# Fitting a minibinder to a bacterial four-helix bundle

This site on a bacterial four-helix bundle protein poses a mixed chemical problem. Aromatic and aliphatic side chains lie among arginines, lysines and exposed backbone, so a binder has to cover greasy surface while accommodating polar groups that give up water on contact.

The target sequence: MLYKSHLEVPVFKLAHKLTLEIYRATEKFPRSEIYGIISQLRRAMASIPANIVEGFYRKSRKELIQFLIISRGSCGEVRYFLLLSKDLGYVNVDKYLELDSLVEEIHKQLNGWIRSLKAGA

The starting minibinder, 89 residues long: MKKYKYEMLLQEIEDLIVIQVAVKDEDGNLLYVQFESFNKETGKFYVDEDSEIDEEYIEFIEEELKKSGIYTEEEIEKIIEKLEKKLNE

A model of the two together, with the target as the first chain:
Amino acid sequence: MLYKSHLEVPVFKLAHKLTLEIYRATEKFPRSEIYGIISQLRRAMASIPANIVEGFYRKSRKELIQFLIISRGSCGEVRYFLLLSKDLGYVNVDKYLELDSLVEEIHKQLNGWIRSLKAGA
Amino acid sequence: MKKYKYEMLLQEIEDLIVIQVAVKDEDGNLLYVQFESFNKETGKFYVDEDSEIDEEYIEFIEEELKKSGIYTEEEIEKIIEKLEKKLNE
Repeated sequence: MLYKSHLEVPVFKLAHKLTLEIYRATEKFPRSEIYGIISQLRRAMASIPANIVEGFYRKSRKELIQFLIISRGSCGEVRYFLLLSKDLGYVNVDKYLELDSLVEEIHKQLNGWIRSLKAGA
Repeated sequence: MKKYKYEMLLQEIEDLIVIQVAVKDEDGNLLYVQFESFNKETGKFYVDEDSEIDEEYIEFIEEELKKSGIYTEEEIEKIIEKLEKKLNE
């Protein structure tokens, strides 16, 4: 009902779950990408739930919005690296579409939250 | 009888109450989240542009707001009136 922890927030749960899936998917990428796509995709993805948590514990609406916007920007970065991974053959098309749709859902939830916070001003 | 399972989560931040409703299928999988907000200072109520509102949703919201014990009956009535107005648009 009234939540007390970031663990209960739906977009956080989805973002954390997708982060785990990204870590697993990238385990199969070539070792030559360890400091390339593997590192960049994992960093971008983990930034999404990390910034949600940072914003969740802020007491001002403006600060919360700022962190949610950062998370939203990281969604775009993840979508790019997923597309790149597919085009390089590291992720098949079906897996790419599955992961990309989850990023899109996270992006939608962040937008809805941001709009609801802004409308109250 | 509704086909979906709903879970309502409330966030208080400054004068604003953000209402998040996780919409789940019969198996408990998250389908989407709907957002509303209520400003306790001004009485302003916002329904997100992507929210889908029907009579079952409104009944769920009313019951959960009453259960929460956070709002007066007057505040709940204002929220429900706004949701009903949105339903009829």

All structures and binding effects here are computed, and however plausible they look, none has been measured.

## The target's loops

Problem: How does E14K look for binding?

Solution: Poor; predicted binding deteriorates. The binder's loop residue Glu14 touches target Ser60 and engages Arg61 through packing, a salt bridge and a hydrogen bond to its backbone. Lysine keeps none of these, plausibly because it brings positive charge toward an arginine. Binder Ile13 also loses some packing.

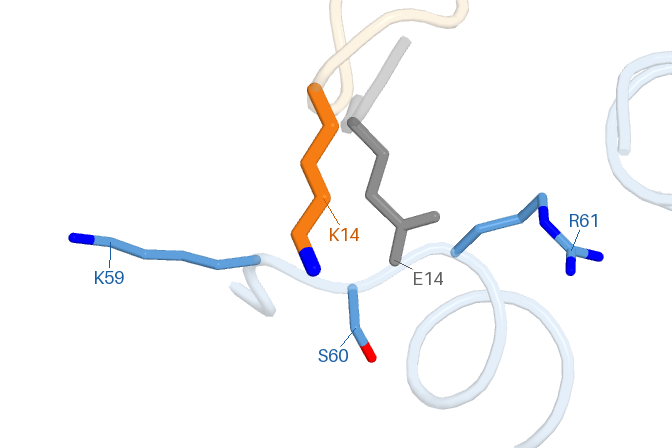
E14K near target Lys59, Ser60 and Arg61, with the old side chain gray, the new one orange and target residues blue. Throughout, dashed lines are the polar contacts of just the one model drawn; only those that persist from model to model count as bonds in the text.

Problem: Does I70L/E84Q retain, exceed or fall short of the starting design's binding?

Solution: It retains it, by prediction. In a binder loop, Leu70 settles against target Leu2, which isoleucine only grazes. Position 84, in the second helix, has no lasting target contact either way. Neither mutation is kept.

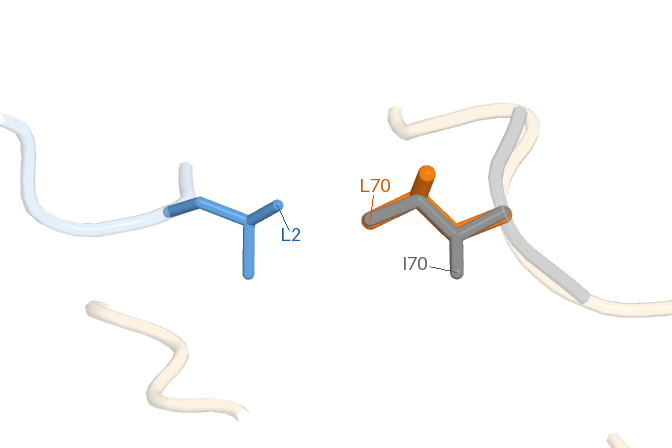
I70L beside target Leu2.

Problem: I need a binder at least as good as the best design so far. Does I70L alone clear that bar?

Solution: Yes, it is predicted to match it. This time Leu70 makes no persistent contact, suggesting that its meeting with target Leu2 is marginal. Ile70 stays.

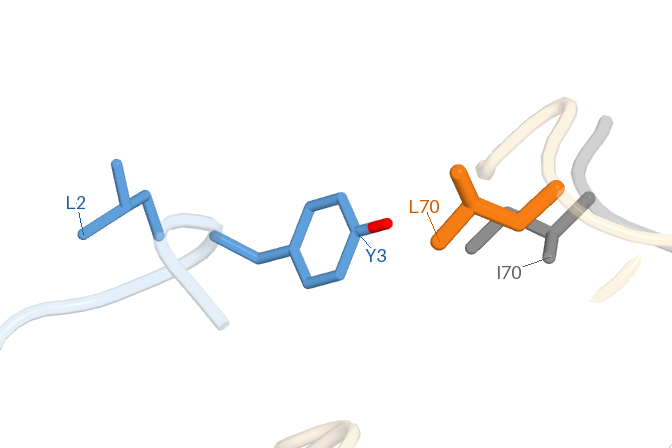
I70L near target Leu2 and Tyr3.

Problem: Would you expect I13R/N39G to loosen the binder's hold?

Solution: Yes, the modelled hold loosens greatly. Ile13, on the binder's first strand, nestles against target Lys59, Ser60, Arg61 and Leu64. Arginine hydrogen-bonds to the Phe56 and Arg58 backbones but leaves Ser60, and binder Glu14 loses part of its grip on Arg61. On the third strand, Gly39 gives up asparagine's hydrogen bond to the target's Gly120 backbone. Either mutation could be responsible.

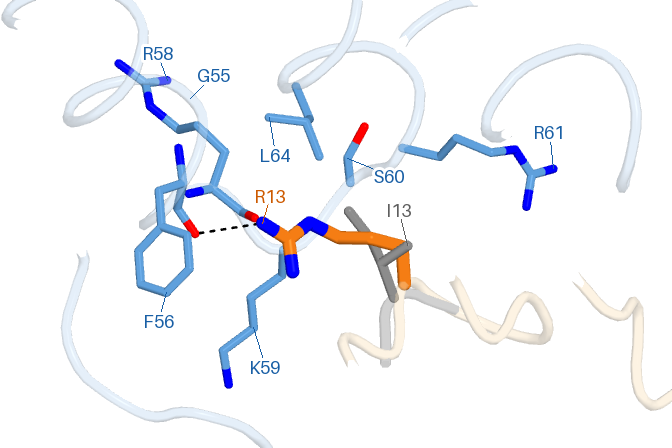
I13R among target Phe56, Arg58, Lys59, Ser60, Arg61 and Leu64.

## Across the binder's sheet

Problem: Does E36R push affinity up or down?

Solution: Down, and sharply, in the prediction. This third-strand position only brushes target Ser116 with either side chain. Binder Asp50 loses its salt bridge to target Arg115, perhaps reflecting the charge reversal, but local contacts do not explain so large a drop.

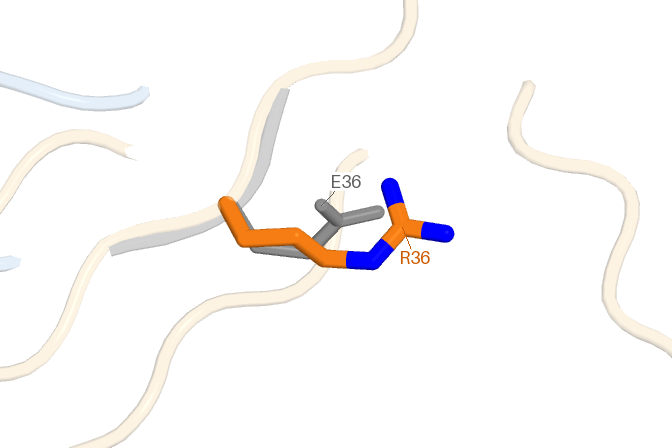
E36R, with no target residue close enough to draw.

Problem: Is I13Q better, worse or the same as the best design so far?

Solution: Worse, as computed. The binder's Gln13 hydrogen-bonds to the target's Arg58 backbone, keeps Arg61 and Leu64, and reaches Leu117, but lets go of Lys59 and Ser60. A polar bond seemingly cannot repay the loss of isoleucine's nonpolar fit.

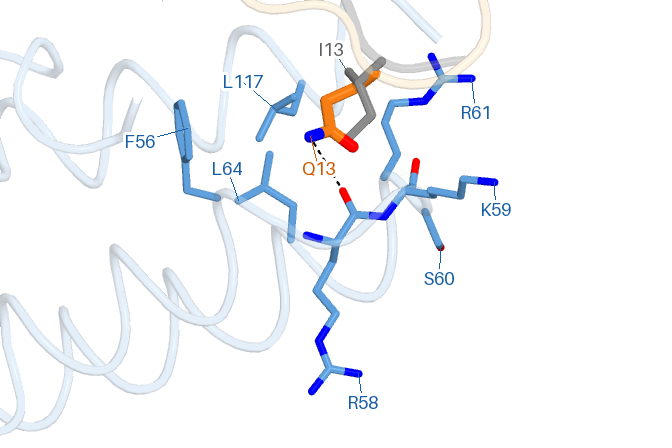
I13Q among target Arg58, Lys59, Ser60, Arg61, Leu64 and Leu117.

Problem: How does Y32D/K44V look for binding?

Solution: Unremarkable, with predicted binding about unchanged. On the binder's third strand, Tyr32 skims target Glu105, whereas aspartate pairs with Lys108. On the fourth, Val44 forfeits lysine's hydrogen bond to the target's Ala119 backbone. Gain and loss may cancel, or both may be minor. Neither mutation is kept.

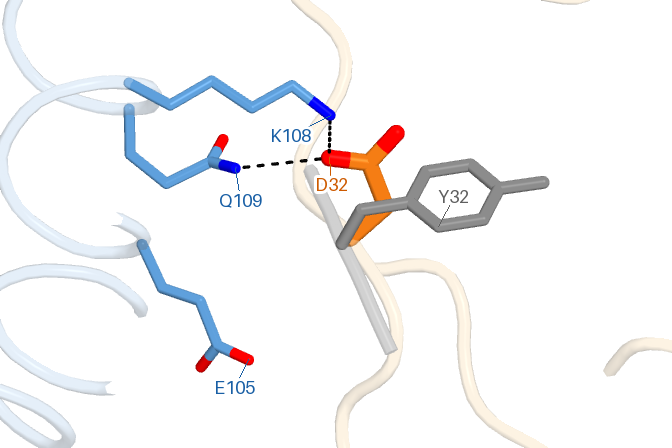
Y32D near target Glu105, Lys108 and Gln109.

Problem: Does L9V retain, exceed or fall short of the binding of the best design so far?

Solution: It is predicted to retain it. Leu9, on the binder's first strand, lies against target Tyr3, Glu8 and Pro10; the shorter valine reaches only Tyr3. Leucine's extra reach appears dispensable, though the starting design remains the reference.

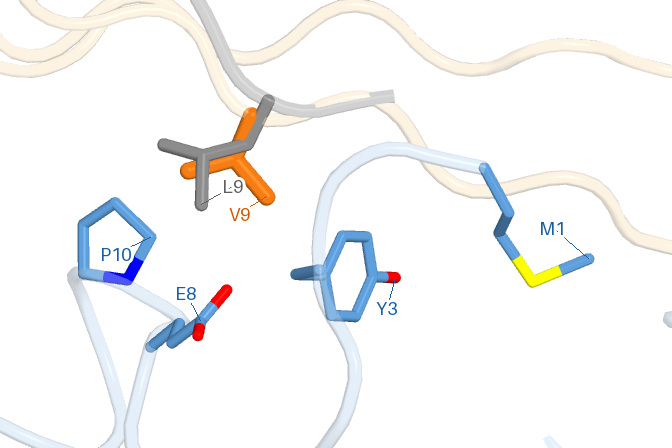
L9V near target Tyr3, Glu8 and Pro10.

Problem: Does S37H/E64M at least match the best design so far?

Solution: No, its computed binding falls short. The binder's third-strand Ser37 hydrogen-bonds to the target's Ser116 backbone. Histidine bonds to Ser116 and the Gly120 backbone and touches Ala119, but binder Val18 and Tyr46 lose packing, possibly through crowding. Position 64, in the first helix, grazes target Met1 either way. The two effects cannot be separated.

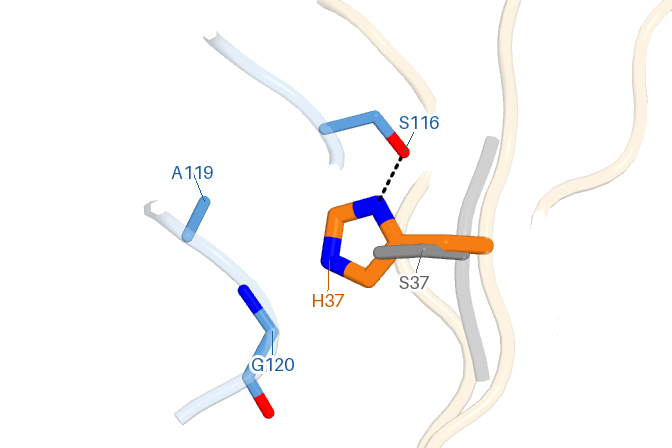
S37H beside target Ser116, Ala119 and Gly120.

## Around the target's Phe56 and Trp113

Problem: Would you expect L9V/Q11V to loosen the hold?

Solution: No, the predicted hold tightens. Binder Val9 now rests on target Pro10. Further along the strand, Gln11 gives up packing on target Tyr3 and Trp113, plus a hydrogen bond to the latter, while its replacement valine meets Phe56. Binder Val18 gains contact with Trp113. Nonpolar, strand-favoring side chains may suit this aromatic patch. L9V alone is neutral, but Q11V is never tried alone, so credit goes to the pair, which becomes the best design so far.

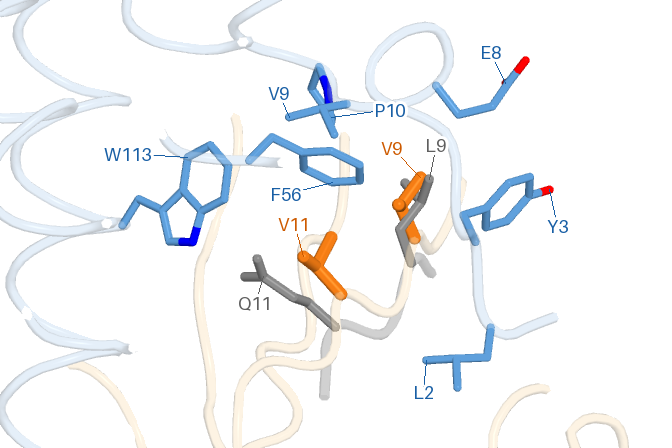
Q11V and L9V near target Tyr3, Pro10, Phe56 and Trp113.

Problem: From this new base, does I13Q/N39D push affinity up or down?

Solution: Down, by prediction. Binder Gln13 again loses target Lys59 and Ser60. Asp39, lacking asparagine's side-chain hydrogen donor, no longer bonds to the target's Gly120 backbone. The earlier I13Q result implicates position 13, leaving the share of N39D uncertain.

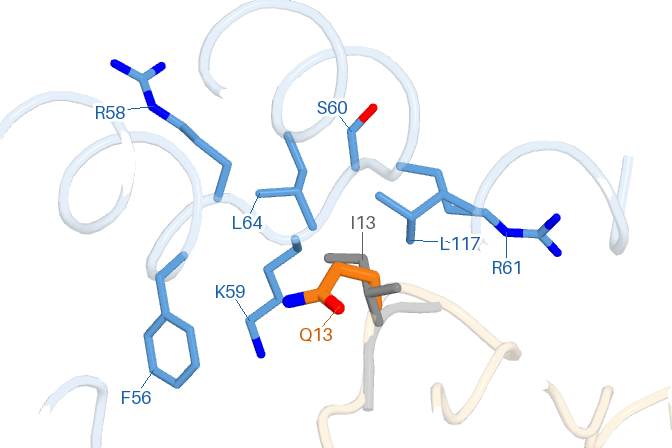
I13Q near target Lys59, Ser60, Arg61 and Leu64.

Problem: Is Q20M better, worse or the same as the best design so far?

Solution: About the same, as modelled. Gln20, on the binder's second strand, lightly touches target Val9, Pro10 and Trp113. Methionine, similarly long and flexible, sits more firmly against Val9 and Trp113 without evident benefit. Glutamine stays.

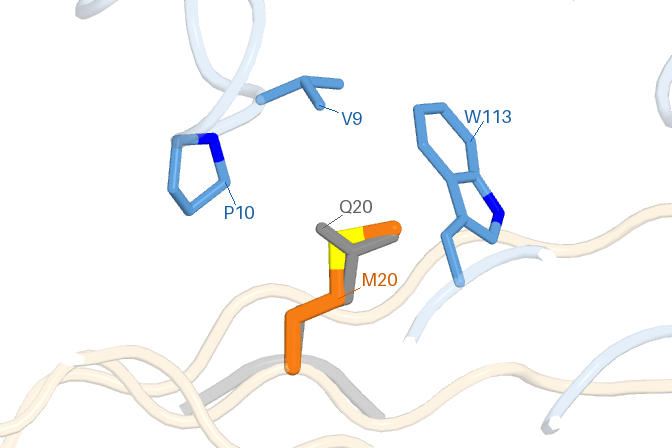
Q20M beside target Val9, Pro10 and Trp113.

Problem: How does Q20T look for binding?

Solution: Very poor; predicted binding deteriorates badly. Binder Thr20 packs against target Pro10, while binder Val33 loses its own contact there. Since glutamine and methionine are both tolerated, shortness or branching seems a likelier problem than polarity.

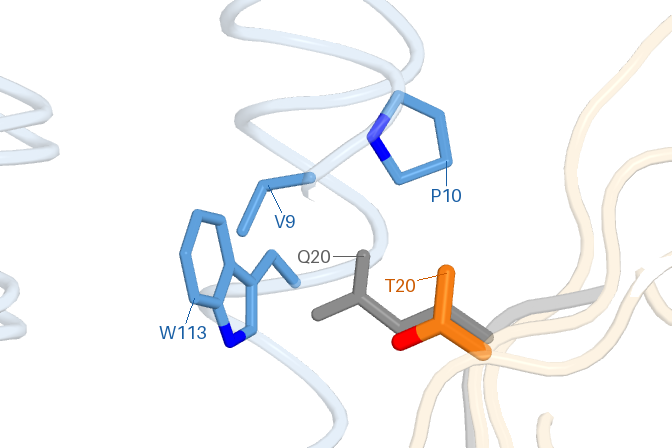
Q20T beside target Val9, Pro10 and Trp113.

## The target's last helix and the neighboring patches

Problem: Does E14D/F35L retain, exceed or fall short of the binding of the best design so far?

Solution: It falls far short in the prediction. Binder Asp14 keeps the hydrogen bond to target Arg61's backbone but loses the salt bridge and packing there. On the third strand, Phe35 covers target Gln109, Gly112 and Trp113, and leucine misses Gln109. Both substitutes may be too small, though neither is tested alone.

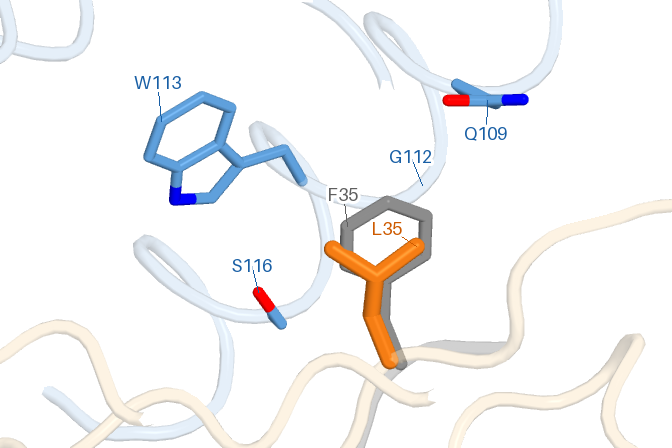
F35L against target Gln109, Gly112 and Trp113.

Problem: Does E14Y/L16Q clear the bar set by the best design so far?

Solution: No, its expected binding is far weaker. Binder Tyr14 lies on target Lys59 and Ser60, abandoning Arg61. On the second strand, Gln16 keeps leucine's contacts with target Leu117 and Gly120 and adds hydrogen bonds to Arg61 and the Ser116 backbone. Losing glutamate and burying an amide could both be costly.

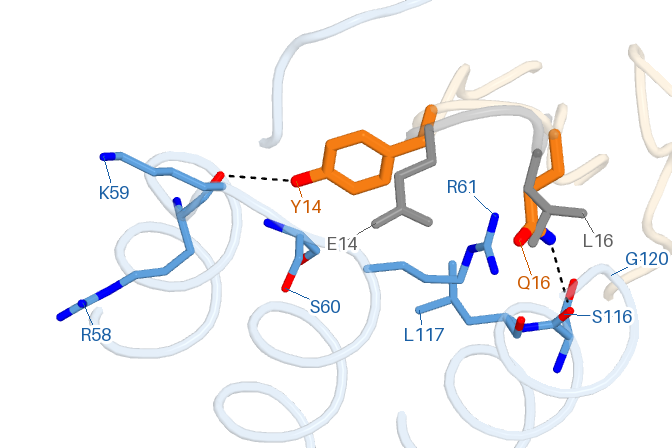
L16Q and E14Y near target Lys59, Ser60, Arg61, Ser116, Leu117 and Gly120.

Problem: Would you expect M8I to loosen the hold?

Solution: No, the computed hold tightens, and M8I is kept. Met8, on the binder's first strand, has no stable target contact, and isoleucine merely grazes target Tyr3. Elsewhere, binder Lys44 regains its bond to the Ala119 backbone, Tyr46 shifts from Gly120 to Ser116, and Lys24 approaches the like-charged target Lys13. Isoleucine may steady the strand, but the contacts do not clearly explain the gain.

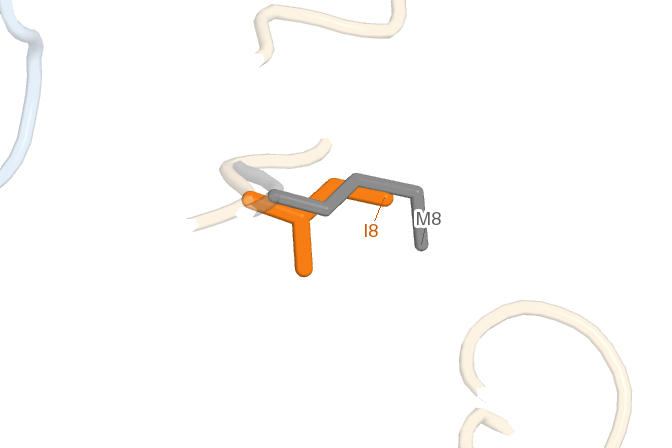
M8I, with no target residue close enough to draw.

## What this target wants

The best design overall carries M8I/L9V/Q11V and is predicted to bind better than the start, with a confidently modelled interface.

The final sequence: MKKYKYEIVLVEIEDLIVIQVAVKDEDGNLLYVQFESFNKETGKFYVDEDSEIDEEYIEFIEEELKKSGIYTEEEIEKIIEKLEKKLNE

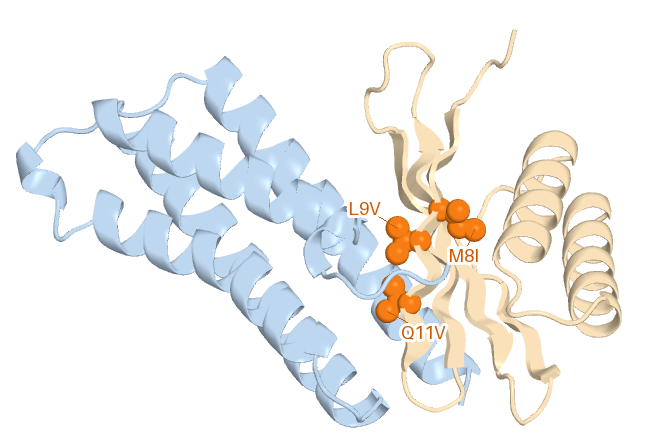
The final complex, with the target pale blue, the binder pale orange and the changed side chains as orange spheres.

The predictions favor a first strand with branched, nonpolar side chains: Ile8, then Val9 by target Pro10, Val11 on Phe56, and Ile13 against Lys59, Ser60, Arg61 and Leu64. They favor keeping the binder's Glu14 beside target Arg61, although the final model shows packing and a backbone hydrogen bond there without the salt bridge. Binder position 20 appears to need a long, unbranched side chain.

Along the target's last helix, the favored design uses Leu16, Val18, Phe35 and Tyr46 for packing, Ser37, Asn39 and Lys44 for hydrogen bonds to backbone, and Asp48 and Asp50 to pair with target Arg115. None of these is tested by a single mutation.

The predictions argue against polar residues at binder position 13, lysine at 14, threonine at 20 and arginine at 36. They also caution against choosing a mutation for its new hydrogen bonds alone, since variants that gain them while losing packing repeatedly fare worse.